Antibody substitutions at the surface of a MoaD/ThiS family protein

The surface covered by the antibody lay on a MoaD/ThiS family protein from a Planctomycetaceae bacterium. It comprised several strands and their adjoining loops, where hydrophobic side chains sat among arginines and histidines. All structures and binding effects described here were inferred by computation, and none was observed experimentally.

Target sequence: MPELLNLSSAITLQSKGSNCFEVIMVSVFIPPVLRTLSGGVRHVEIDAATVRDVVESLETQFPGMKQRLCEGDMLRPGINVAIGSRICGRALHEPIPDESEVHFLPAVAGG

Starting antibody Fv: VH: QVQLQESGPGLVKPSETLSLTCTVSGYSGGGYQRWNWIRQPFGKGLEWMGYIDDDGSTGFNPSLKNRVTISRDTSKNQFSLKLSSVTAADTAVYYCARAERPFSDAYWGQGTTVTVSS VL: DIQMTQSPSSLSASVGDRVTITCRASQDIYEFLNWYQQKPGKAPKLLIYYSYLLDSGVPSRFSGSGSGTDYTFTISSLQPEDIATYFCQQHLFLTATFGGGTKLEIK

The two are predicted to dock like this:
């Protein structure tokens, strides 16, 4: 009955020895135009160090996300990533601090 | 906990430059932070004036007609507002604020009143 | 520039009433909309960010919803301490604009 949660907990405990440490995640917000791919899910918690990790995790959870977010080795033209209060452009190698919030938003011309 | 305090002259003459400083305490730098200036005439609404980010990037309210300059002094944990060519319409309470999350100002100063009068 | 039309400009309601305030943006703001409460003589206090998420410590009687250009703020059961002016704010990454505010009074 609760085997998925038990499996996840067991994997976490084994990777940390006999003591369980809380895994610190980033909150990733799914823009409205992509929520048909996520089945209406508005945000997820992801263990990620870079924007690439976020995109790969979203693709794993919601097939099709990578194609919608990326062109080649960058976010598509017209998509920026925001990490915390900072707008970081289109680079997938951008690092993400633990416990950050991550948004994908339109690139706005002019200022 | 992060605390913000506005300081500067409470009275400014028309046509001069209004200059305010926001002093930040309880903040060590790092991470991705945006620092805002917002003003409010008495009994009226809030007007966002502009921001400066930790990397020095700025953005300004286009309705202020390029009169706004925002800068920071990281060695003093301060950021500053200059508003040029002021008129009586610039009389307001001025707030500095810090975004805790993308695009949301969770920490505000107490506000400082600036009167523009001859 | 994104304009925010907030309505109503003022509102009276009784304790226990459900209160609804709306904001309309001149263009899609992708749920980057905040709600603030401001009591007389005080700085605004963030209540809701990203259209629907409560800031830490905000009572659950406050809620937000909406998408695209149309957003709603609700107090499910008005309390006496909720007397304040409420502001929406769009903060799409390059600019920010506040709505005109809604002054809320208790009958």
């Amino acid at each position: 009955m609760p085997e998925l949660l038990n499996l996840s907990s067991a994997i976490t405990l084994q990777s940390k020895g006999s003591n369980c440490f809380e895994v610190i995640m980033v909150s990733v917000f799914i823009p409205p135009v992509l929520r048909t791919l996520s089945g209406g899910v508005r945000h997820v918690e992801i263990d990620a160090a870079t924007v690439r990790d976020v995109v790969e995790s979203l693709e794993t959870q919601f097939p099709g996300m990578k194609q919608r977010l990326c062109e080649g080795d960058m976010l598509r033209p017209g998509i920026n990533v925001a990490i915390g209060s900072r707008i970081c452009g289109r680079a997938l190698h951008e690092p993400i601090p633990d416990e950050s919030e991550v948004h994908f938003l339109p690139a706005v011309a002019g200022g | 906990q992060v605390q913000l305090q506005e300081s500067g002259p409470g009275l400014v003459k028309p046509s001069e430059t209004l200059s305010l400083t926001c002093t930040v305490s309880g903040y060590s730098g790092g991470g991705y932070q945006r620092w805002n200036w917002i003003r409010q005439p008495f009994g009226k609404g809030l007007e966002w004036m502009g921001y400066i980010d930790d990397d020095g990037s700025t953005g300004f309210n286009p309705s202020l007609k390029n009169r706004v300059t925002i800068s920071r002094d990281t060695s003093k944990n301060q950021f500053s507002l200059k508003l040029s060519s002021v008129t009586a319409a610039d009389t307001a309470v001025y707030y500095c604020a810090r975004a805790e999350r993308p695009f949301s100002d969770a920490y505000w100063g107490q506000g400082t009143t600036v009167t523009v009068s001859s | 520039d994104i304009q925010m039309t907030q309505s109503p400009s003022s509102l009276s309601a009784s304790v226990g009433d459900r209160v609804t305030i709306t904001c309309r943006a001149s263009q899609d703001i992708y749920e980057f909309l905040n709600w603030y409460q401001q009591k007389p003589g005080k700085a605004p206090k963030l209540l809701i960010y990203y259209s629907y998420l409560l800031d830490s410590g905000v009572p659950s009687r406050f809620s937000g919803s909406g998408s695209g250009t149309d957003y709603t703020f609700t107090i499910s059961s008005l309390q006496p301490e909720d007397i304040a002016t409420y502001f929406c704010q769009q903060h799409l990454f390059l600019t920010a604009t506040f709505g005109g505010g809604t002054k809320l009074e208790i009958k």

Numbering runs sequentially along each chain rather than by antibody convention, and residues without a heavy-chain or light-chain label belong to the target. Each round modified the best design so far, termed the template, and was compared with it.

1. Heavy-chain Gln33→Tyr altered a CDR-H1 residue that only grazed target Ser85. The substitution was predicted to strengthen binding, and the variant became the template. Tyrosine made equally marginal contact with Ser85, so the contacts did not explain the gain.

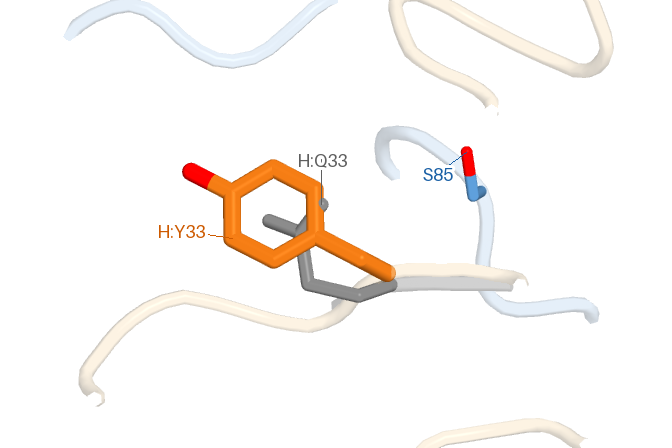
Heavy-chain Gln33→Tyr beside target Ser85, with the old side chain gray, the new one orange and target residues blue. Here and below, any dashes link polar atoms that lie close in one sampled model; the text counts only contacts that most of the models share.

2. Heavy-chain Pro102→Leu, in CDR-H3, was combined with light-chain Tyr30→Leu and Phe32→Tyr, in CDR-L1. The proline had rested on target Gly84 and His103, the tyrosine on Pro106, and the phenylalanine on His103 and Leu105. The variant was superior by the score, and all three substitutions were carried forward. Heavy-chain Leu102 now lay against His103 and Leu105, light-chain Leu30 still met Pro106, and light-chain Tyr32 added a hydrogen bond to His103. Hydrophobic packing and the new bond may both have helped, but this round could not apportion credit.

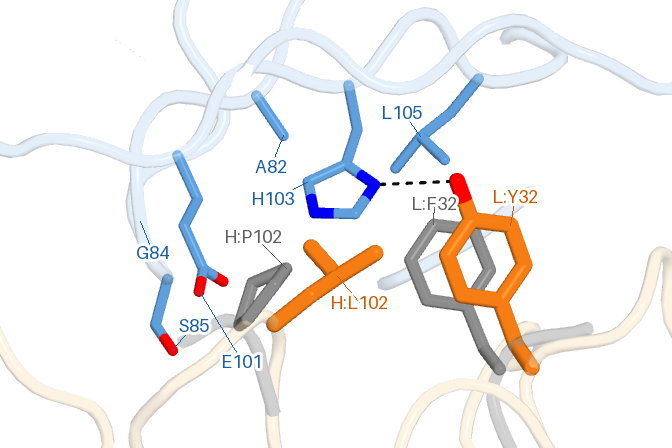
Heavy-chain Pro102→Leu and light-chain Phe32→Tyr around target Gly84, His103 and Leu105.

3. Light-chain Tyr52→Trp replaced a CDR-L2 residue that lay against target Arg42 and hydrogen-bonded to His43. Predicted binding was essentially unchanged, and the template was retained. Tryptophan contacted both residues without the hydrogen bond, while light-chain Glu31 and Ser51 lost their polar links to Arg42. Its broader ring may have offset these losses.

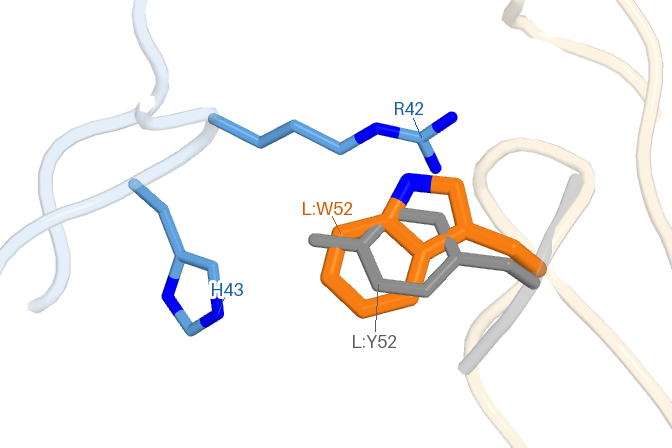
Light-chain Tyr52→Trp beside target Arg42 and His43.

4. Light-chain Ser51→Arg changed the neighbouring CDR-L2 residue, which had formed a hydrogen bond with target Arg42. This was expected to reduce affinity sharply and was not kept. No reliable binding arrangement emerged. A long, positive side chain beside a target arginine plausibly caused both crowding and repulsion.

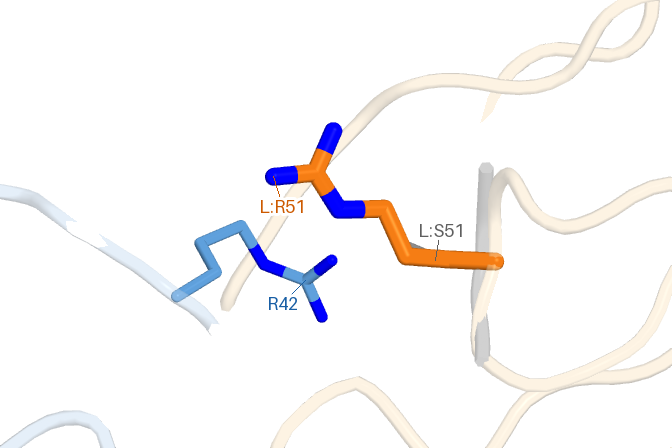
Light-chain Ser51→Arg near target Arg42.

5. Heavy-chain Leu102→Gln placed an amide where leucine had contacted target His103 and Leu105. The variant was a poorer predicted binder and was set aside. Glutamine still met His103 but not Leu105, and the adjacent heavy-chain Phe103 lost its backbone hydrogen bond to Ser85. A polar group was probably less suited than leucine to covering the nonpolar Leu105.

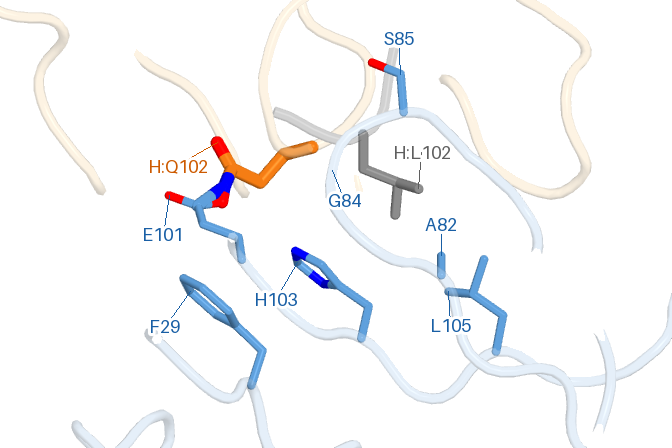
Heavy-chain Leu102→Gln among target residues including His103 and Leu105.

6. Light-chain Leu30→Gly removed the side chain resting on target Pro106. Binding was predicted to weaken greatly, so leucine stayed. Glycine merely brushed Pro32, and the hydrogen bonds from light-chain Ser51 and Tyr52 to the target disappeared. Tyrosine and leucine had both covered Pro106, suggesting that bulk mattered here, although glycine may also have loosened the loop.

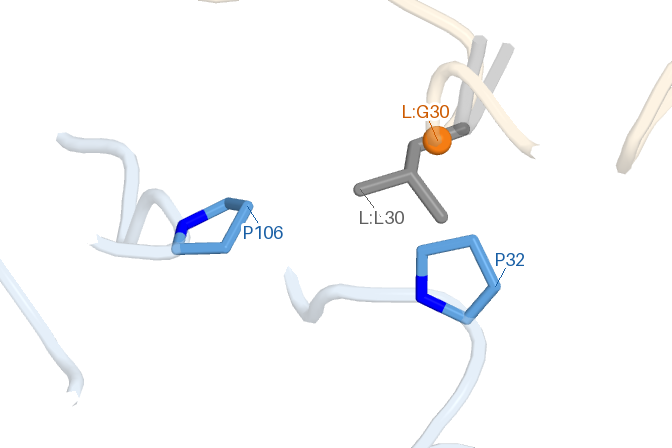
Light-chain Leu30→Gly with target Pro32 and Pro106.

7. Heavy-chain Tyr32→Ser and Arg101→Gly accompanied light-chain Glu31→Asp. The tyrosine had lain against target Arg86, the arginine had formed a salt bridge with Glu101, and the glutamate had paired with Arg35 and Arg42. The combination proved far inferior by the score and was discarded. Aspartate preserved both salt bridges, and serine still touched Arg86 while gaining a backbone hydrogen bond to Ser85. Glycine, however, could not pair with Glu101, and heavy-chain Phe103 lost contact with Ser85 and Ile87. Disruption of CDR-H3 was a plausible cause, though no substitution was isolated.

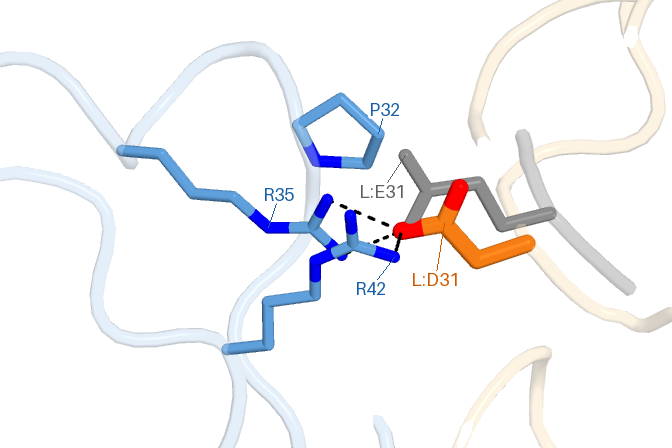
Light-chain Glu31→Asp with target Pro32, Arg35 and Arg42.

8. Heavy-chain Tyr32→Ser, at the contact with target Arg86, was joined by light-chain Tyr52→Leu and Leu92→Ile. Light-chain Tyr52 had engaged Arg42 and His43, while light-chain Leu92, in CDR-L3, had touched Ala109 and shared a backbone hydrogen bond with Gly110. Together they were predicted to impair binding severely, and none was adopted. Serine again met Ser85 and Arg86, the new leucine retained only Arg42, and isoleucine made no stable contact. Branching close to the backbone may have disturbed CDR-L3, but the other substitutions could equally have contributed.

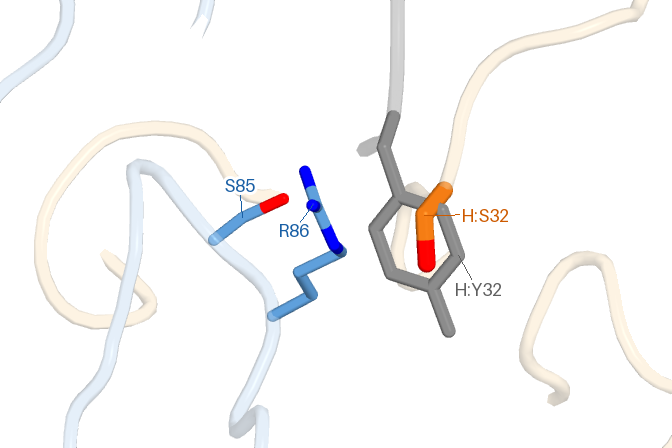
Heavy-chain Tyr32→Ser beside target Ser85 and Arg86.

9. Light-chain Tyr32→Phe restored the starting residue where tyrosine had contacted target His103 and Leu105 and hydrogen-bonded to His103. The reversion was expected to reduce affinity, and tyrosine was kept. Phenylalanine maintained the packing but lacked the hydrogen bond. Since only a hydroxyl had been removed, this supported a contribution from that group to the gain in round 2.

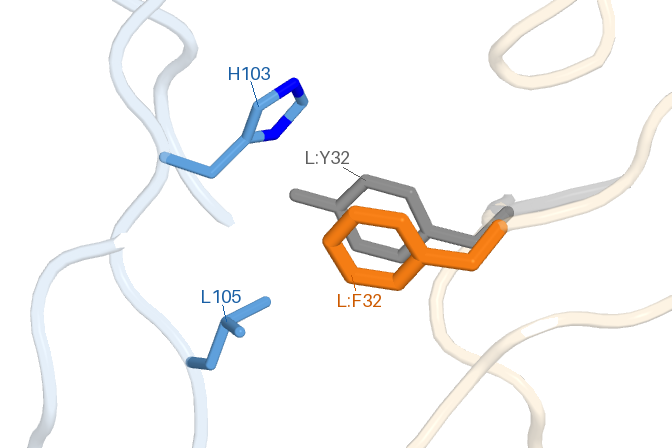
Light-chain Tyr32→Phe against target His103 and Leu105.

10. Heavy-chain Tyr32→Glu exchanged the CDR-H1 ring lying on target Arg86 for an acid. A much poorer predicted binder resulted, leaving the template in place. Glutamate retained the contact and even formed a salt bridge with Arg86, so the contacts alone did not explain the decline. An aromatic face may have suited this arginine better than a charge that was costly to withdraw from water.

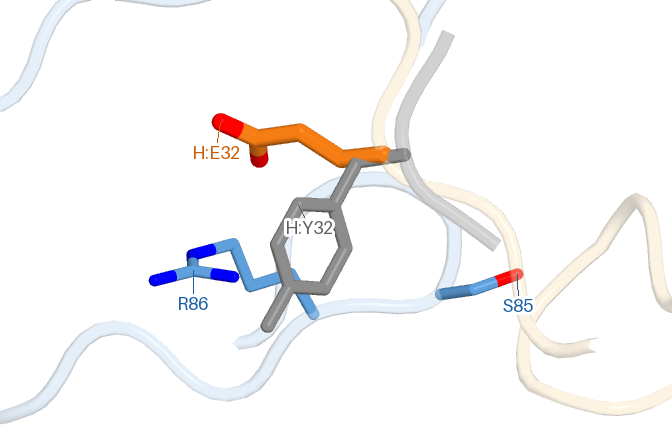
Heavy-chain Tyr32→Glu beside target Ser85 and Arg86.

11. Heavy-chain Glu100→Thr and Leu102→Glu were introduced with light-chain Tyr50→Phe. The original residues had, respectively, skimmed target Ser85, covered His103 and Leu105, and rested on Phe29. Binding was predicted to weaken substantially, and the set was dropped. The complex could not be modelled with confidence. An acid beside Leu105 and near Glu101 may have been unfavorable, consistent with round 5, but individual effects remained unresolved.

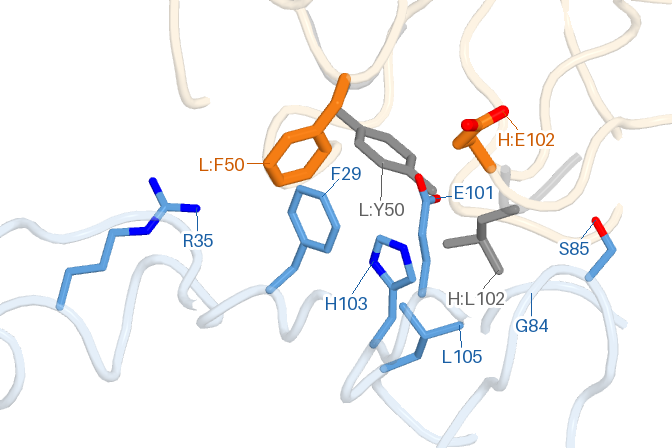
Heavy-chain Leu102→Glu and light-chain Tyr50→Phe, overlaid on the template's pose, with target residues including Phe29, His103 and Leu105.

12. Light-chain Ala96→Phe enlarged a CDR-L3 residue that had no stable contact with the target. It was expected to enhance affinity, and this variant became the template. The ring settled against Gly110, light-chain Leu92 gained contact with Leu105, and light-chain Phe93 reached Pro106 and Val108. Because glycine leaves its backbone exposed, the ring probably filled space beside the target's C-terminal tail.

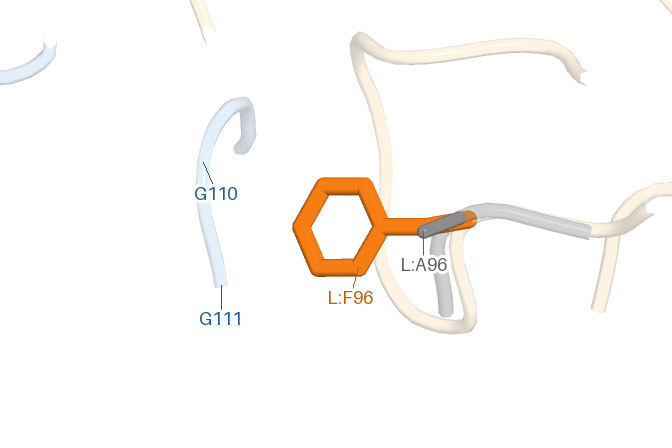
Light-chain Ala96→Phe near target Gly110 and Gly111.

13. Heavy-chain Tyr32→His, Ala99→Ser and Arg101→Gly were made together. The tyrosine had covered target Ser85 and Arg86, the alanine had scarcely reached Ser85, and the arginine had combined backbone hydrogen bonds to Ser85 with its Glu101 salt bridge. By the score the variant was markedly inferior, and it was not retained. Its placement on the target was uncertain. As in round 7, loss of the tyrosine, the arginine or both may have been responsible.

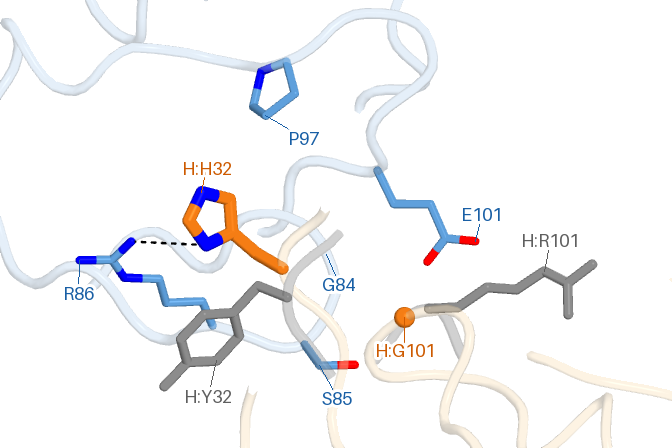
Heavy-chain Tyr32→His and Arg101→Gly with target Ser85, Arg86 and Glu101.

14. Heavy-chain Phe103→Ser shortened a CDR-H3 residue that touched target Ser85, Ile87 and Gly110 and hydrogen-bonded to Ser85 through its backbone. The predicted loss of binding was large, and phenylalanine remained. Serine only grazed Ser85, while heavy-chain Arg34 and Arg101 lost their hydrogen bonds to Gly110 and Ser85, respectively. The ring therefore appeared both to cover nonpolar surface and to position its neighbours.

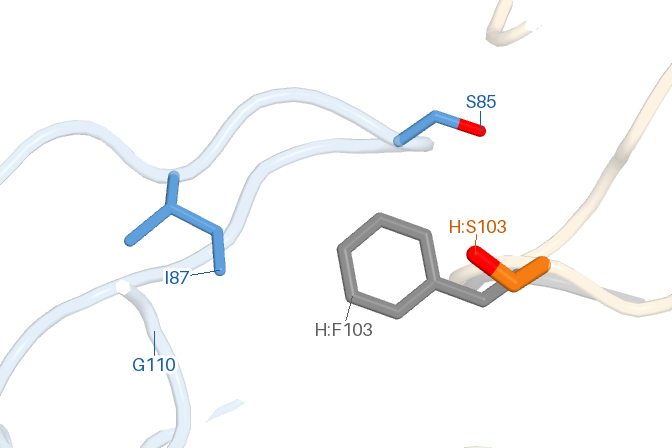
Heavy-chain Phe103→Ser with target Ser85, Ile87 and Gly110.

15. Heavy-chain Arg101→Tyr was combined with light-chain Tyr52→Met and Leu92→Ile. The arginine had engaged target Ser85 and Glu101, the tyrosine Arg42 and His43, and the leucine Leu105, Ala109 and Gly110. Affinity was expected to fall steeply, and the template stood. No dependable structure of the complex was obtained. Tyrosine could not supply the charge that paired with Glu101, although either light-chain substitution might also have mattered.

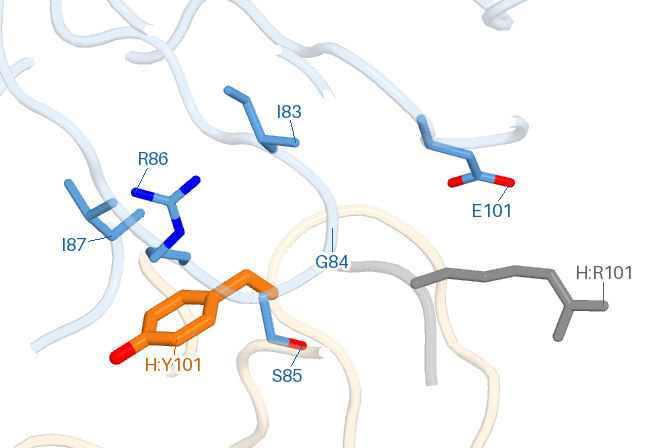
Heavy-chain Arg101→Tyr, overlaid on the template's pose, with target residues including Ser85 and Glu101.

16. Heavy-chain Arg34→Phe and Leu102→Trp were paired with light-chain Phe96→Tyr. The arginine, in CDR-H1, had hydrogen-bonded to the backbone of target Gly110, the leucine had covered His103 and Leu105, and the phenylalanine had rested on Gly110. This was a far poorer predicted binder and was rejected. Neither heavy-chain Phe34 nor light-chain Tyr96 held Gly110, and the former met Ser85 instead. Tryptophan touched Ala82 and His103 and hydrogen-bonded to the Gly84 backbone, but left Leu105, while heavy-chain Arg101 lost its salt bridge. Any of these shifts could have contributed.

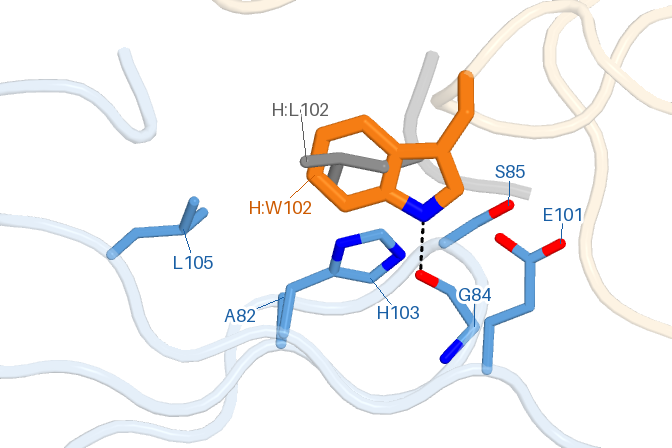
Heavy-chain Leu102→Trp among target Ala82, Gly84, His103 and Leu105.

17. Light-chain Glu31→Thr altered the CDR-L1 acid that formed salt bridges with target Arg35 and Arg42. It was predicted to impair binding greatly and was not carried forward. The variant could not be placed reliably on the target. A short, neutral side chain probably left both arginines without their charged partner.

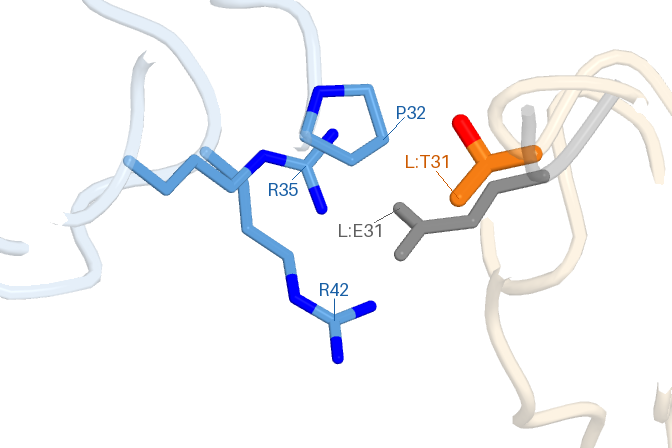
Light-chain Glu31→Thr with target Pro32, Arg35 and Arg42.

The best design overall was that of round 12, carrying heavy-chain Gln33→Tyr and Pro102→Leu with light-chain Tyr30→Leu, Phe32→Tyr and Ala96→Phe. It was a far better predicted binder than the starting antibody, and its interface was modelled with confidence.

Final antibody Fv: VH: QVQLQESGPGLVKPSETLSLTCTVSGYSGGGYYRWNWIRQPFGKGLEWMGYIDDDGSTGFNPSLKNRVTISRDTSKNQFSLKLSSVTAADTAVYYCARAERLFSDAYWGQGTTVTVSS VL: DIQMTQSPSSLSASVGDRVTITCRASQDILEYLNWYQQKPGKAPKLLIYYSYLLDSGVPSRFSGSGSGTDYTFTISSLQPEDIATYFCQQHLFLTFTFGGGTKLEIK

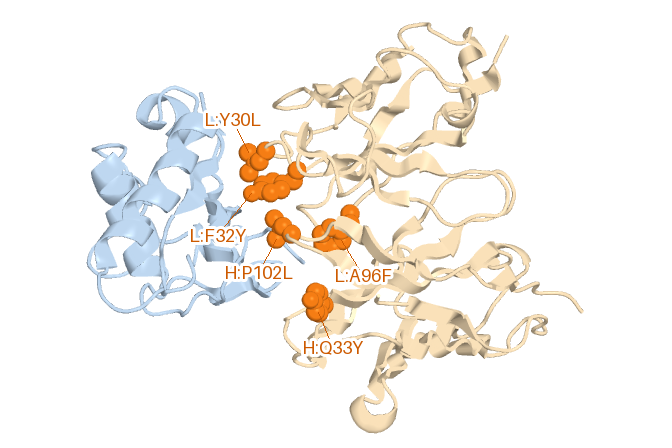
The whole final complex, with the target pale blue, the antibody pale orange and side chains differing from the start as orange spheres.

The predictions favored nonpolar cover for the target's strands and tail: heavy-chain Leu102 on His103 and Leu105, heavy-chain Phe103 on Ile87 and Gly110, light-chain Leu30 on Pro106, and light-chain Phe96 on Gly110. They favored tyrosine at light-chain 32 for its hydrogen bond to His103, at heavy-chain 32 against Arg86, and, for unclear reasons, at heavy-chain 33. Arg35 and Arg42 were best met by an acid at light-chain 31, a small polar residue at light-chain 51, and tyrosine or tryptophan at light-chain 52. Heavy-chain Arg34 and Arg101 and light-chain Leu92 also appeared worth preserving, although they were changed only in combinations. The predictions disfavored trimming the hydrophobic contacts, placing a polar side chain at heavy-chain 102, neutralizing light-chain Glu31, adding an arginine beside Arg42, and trading the ring on Arg86 for a salt bridge.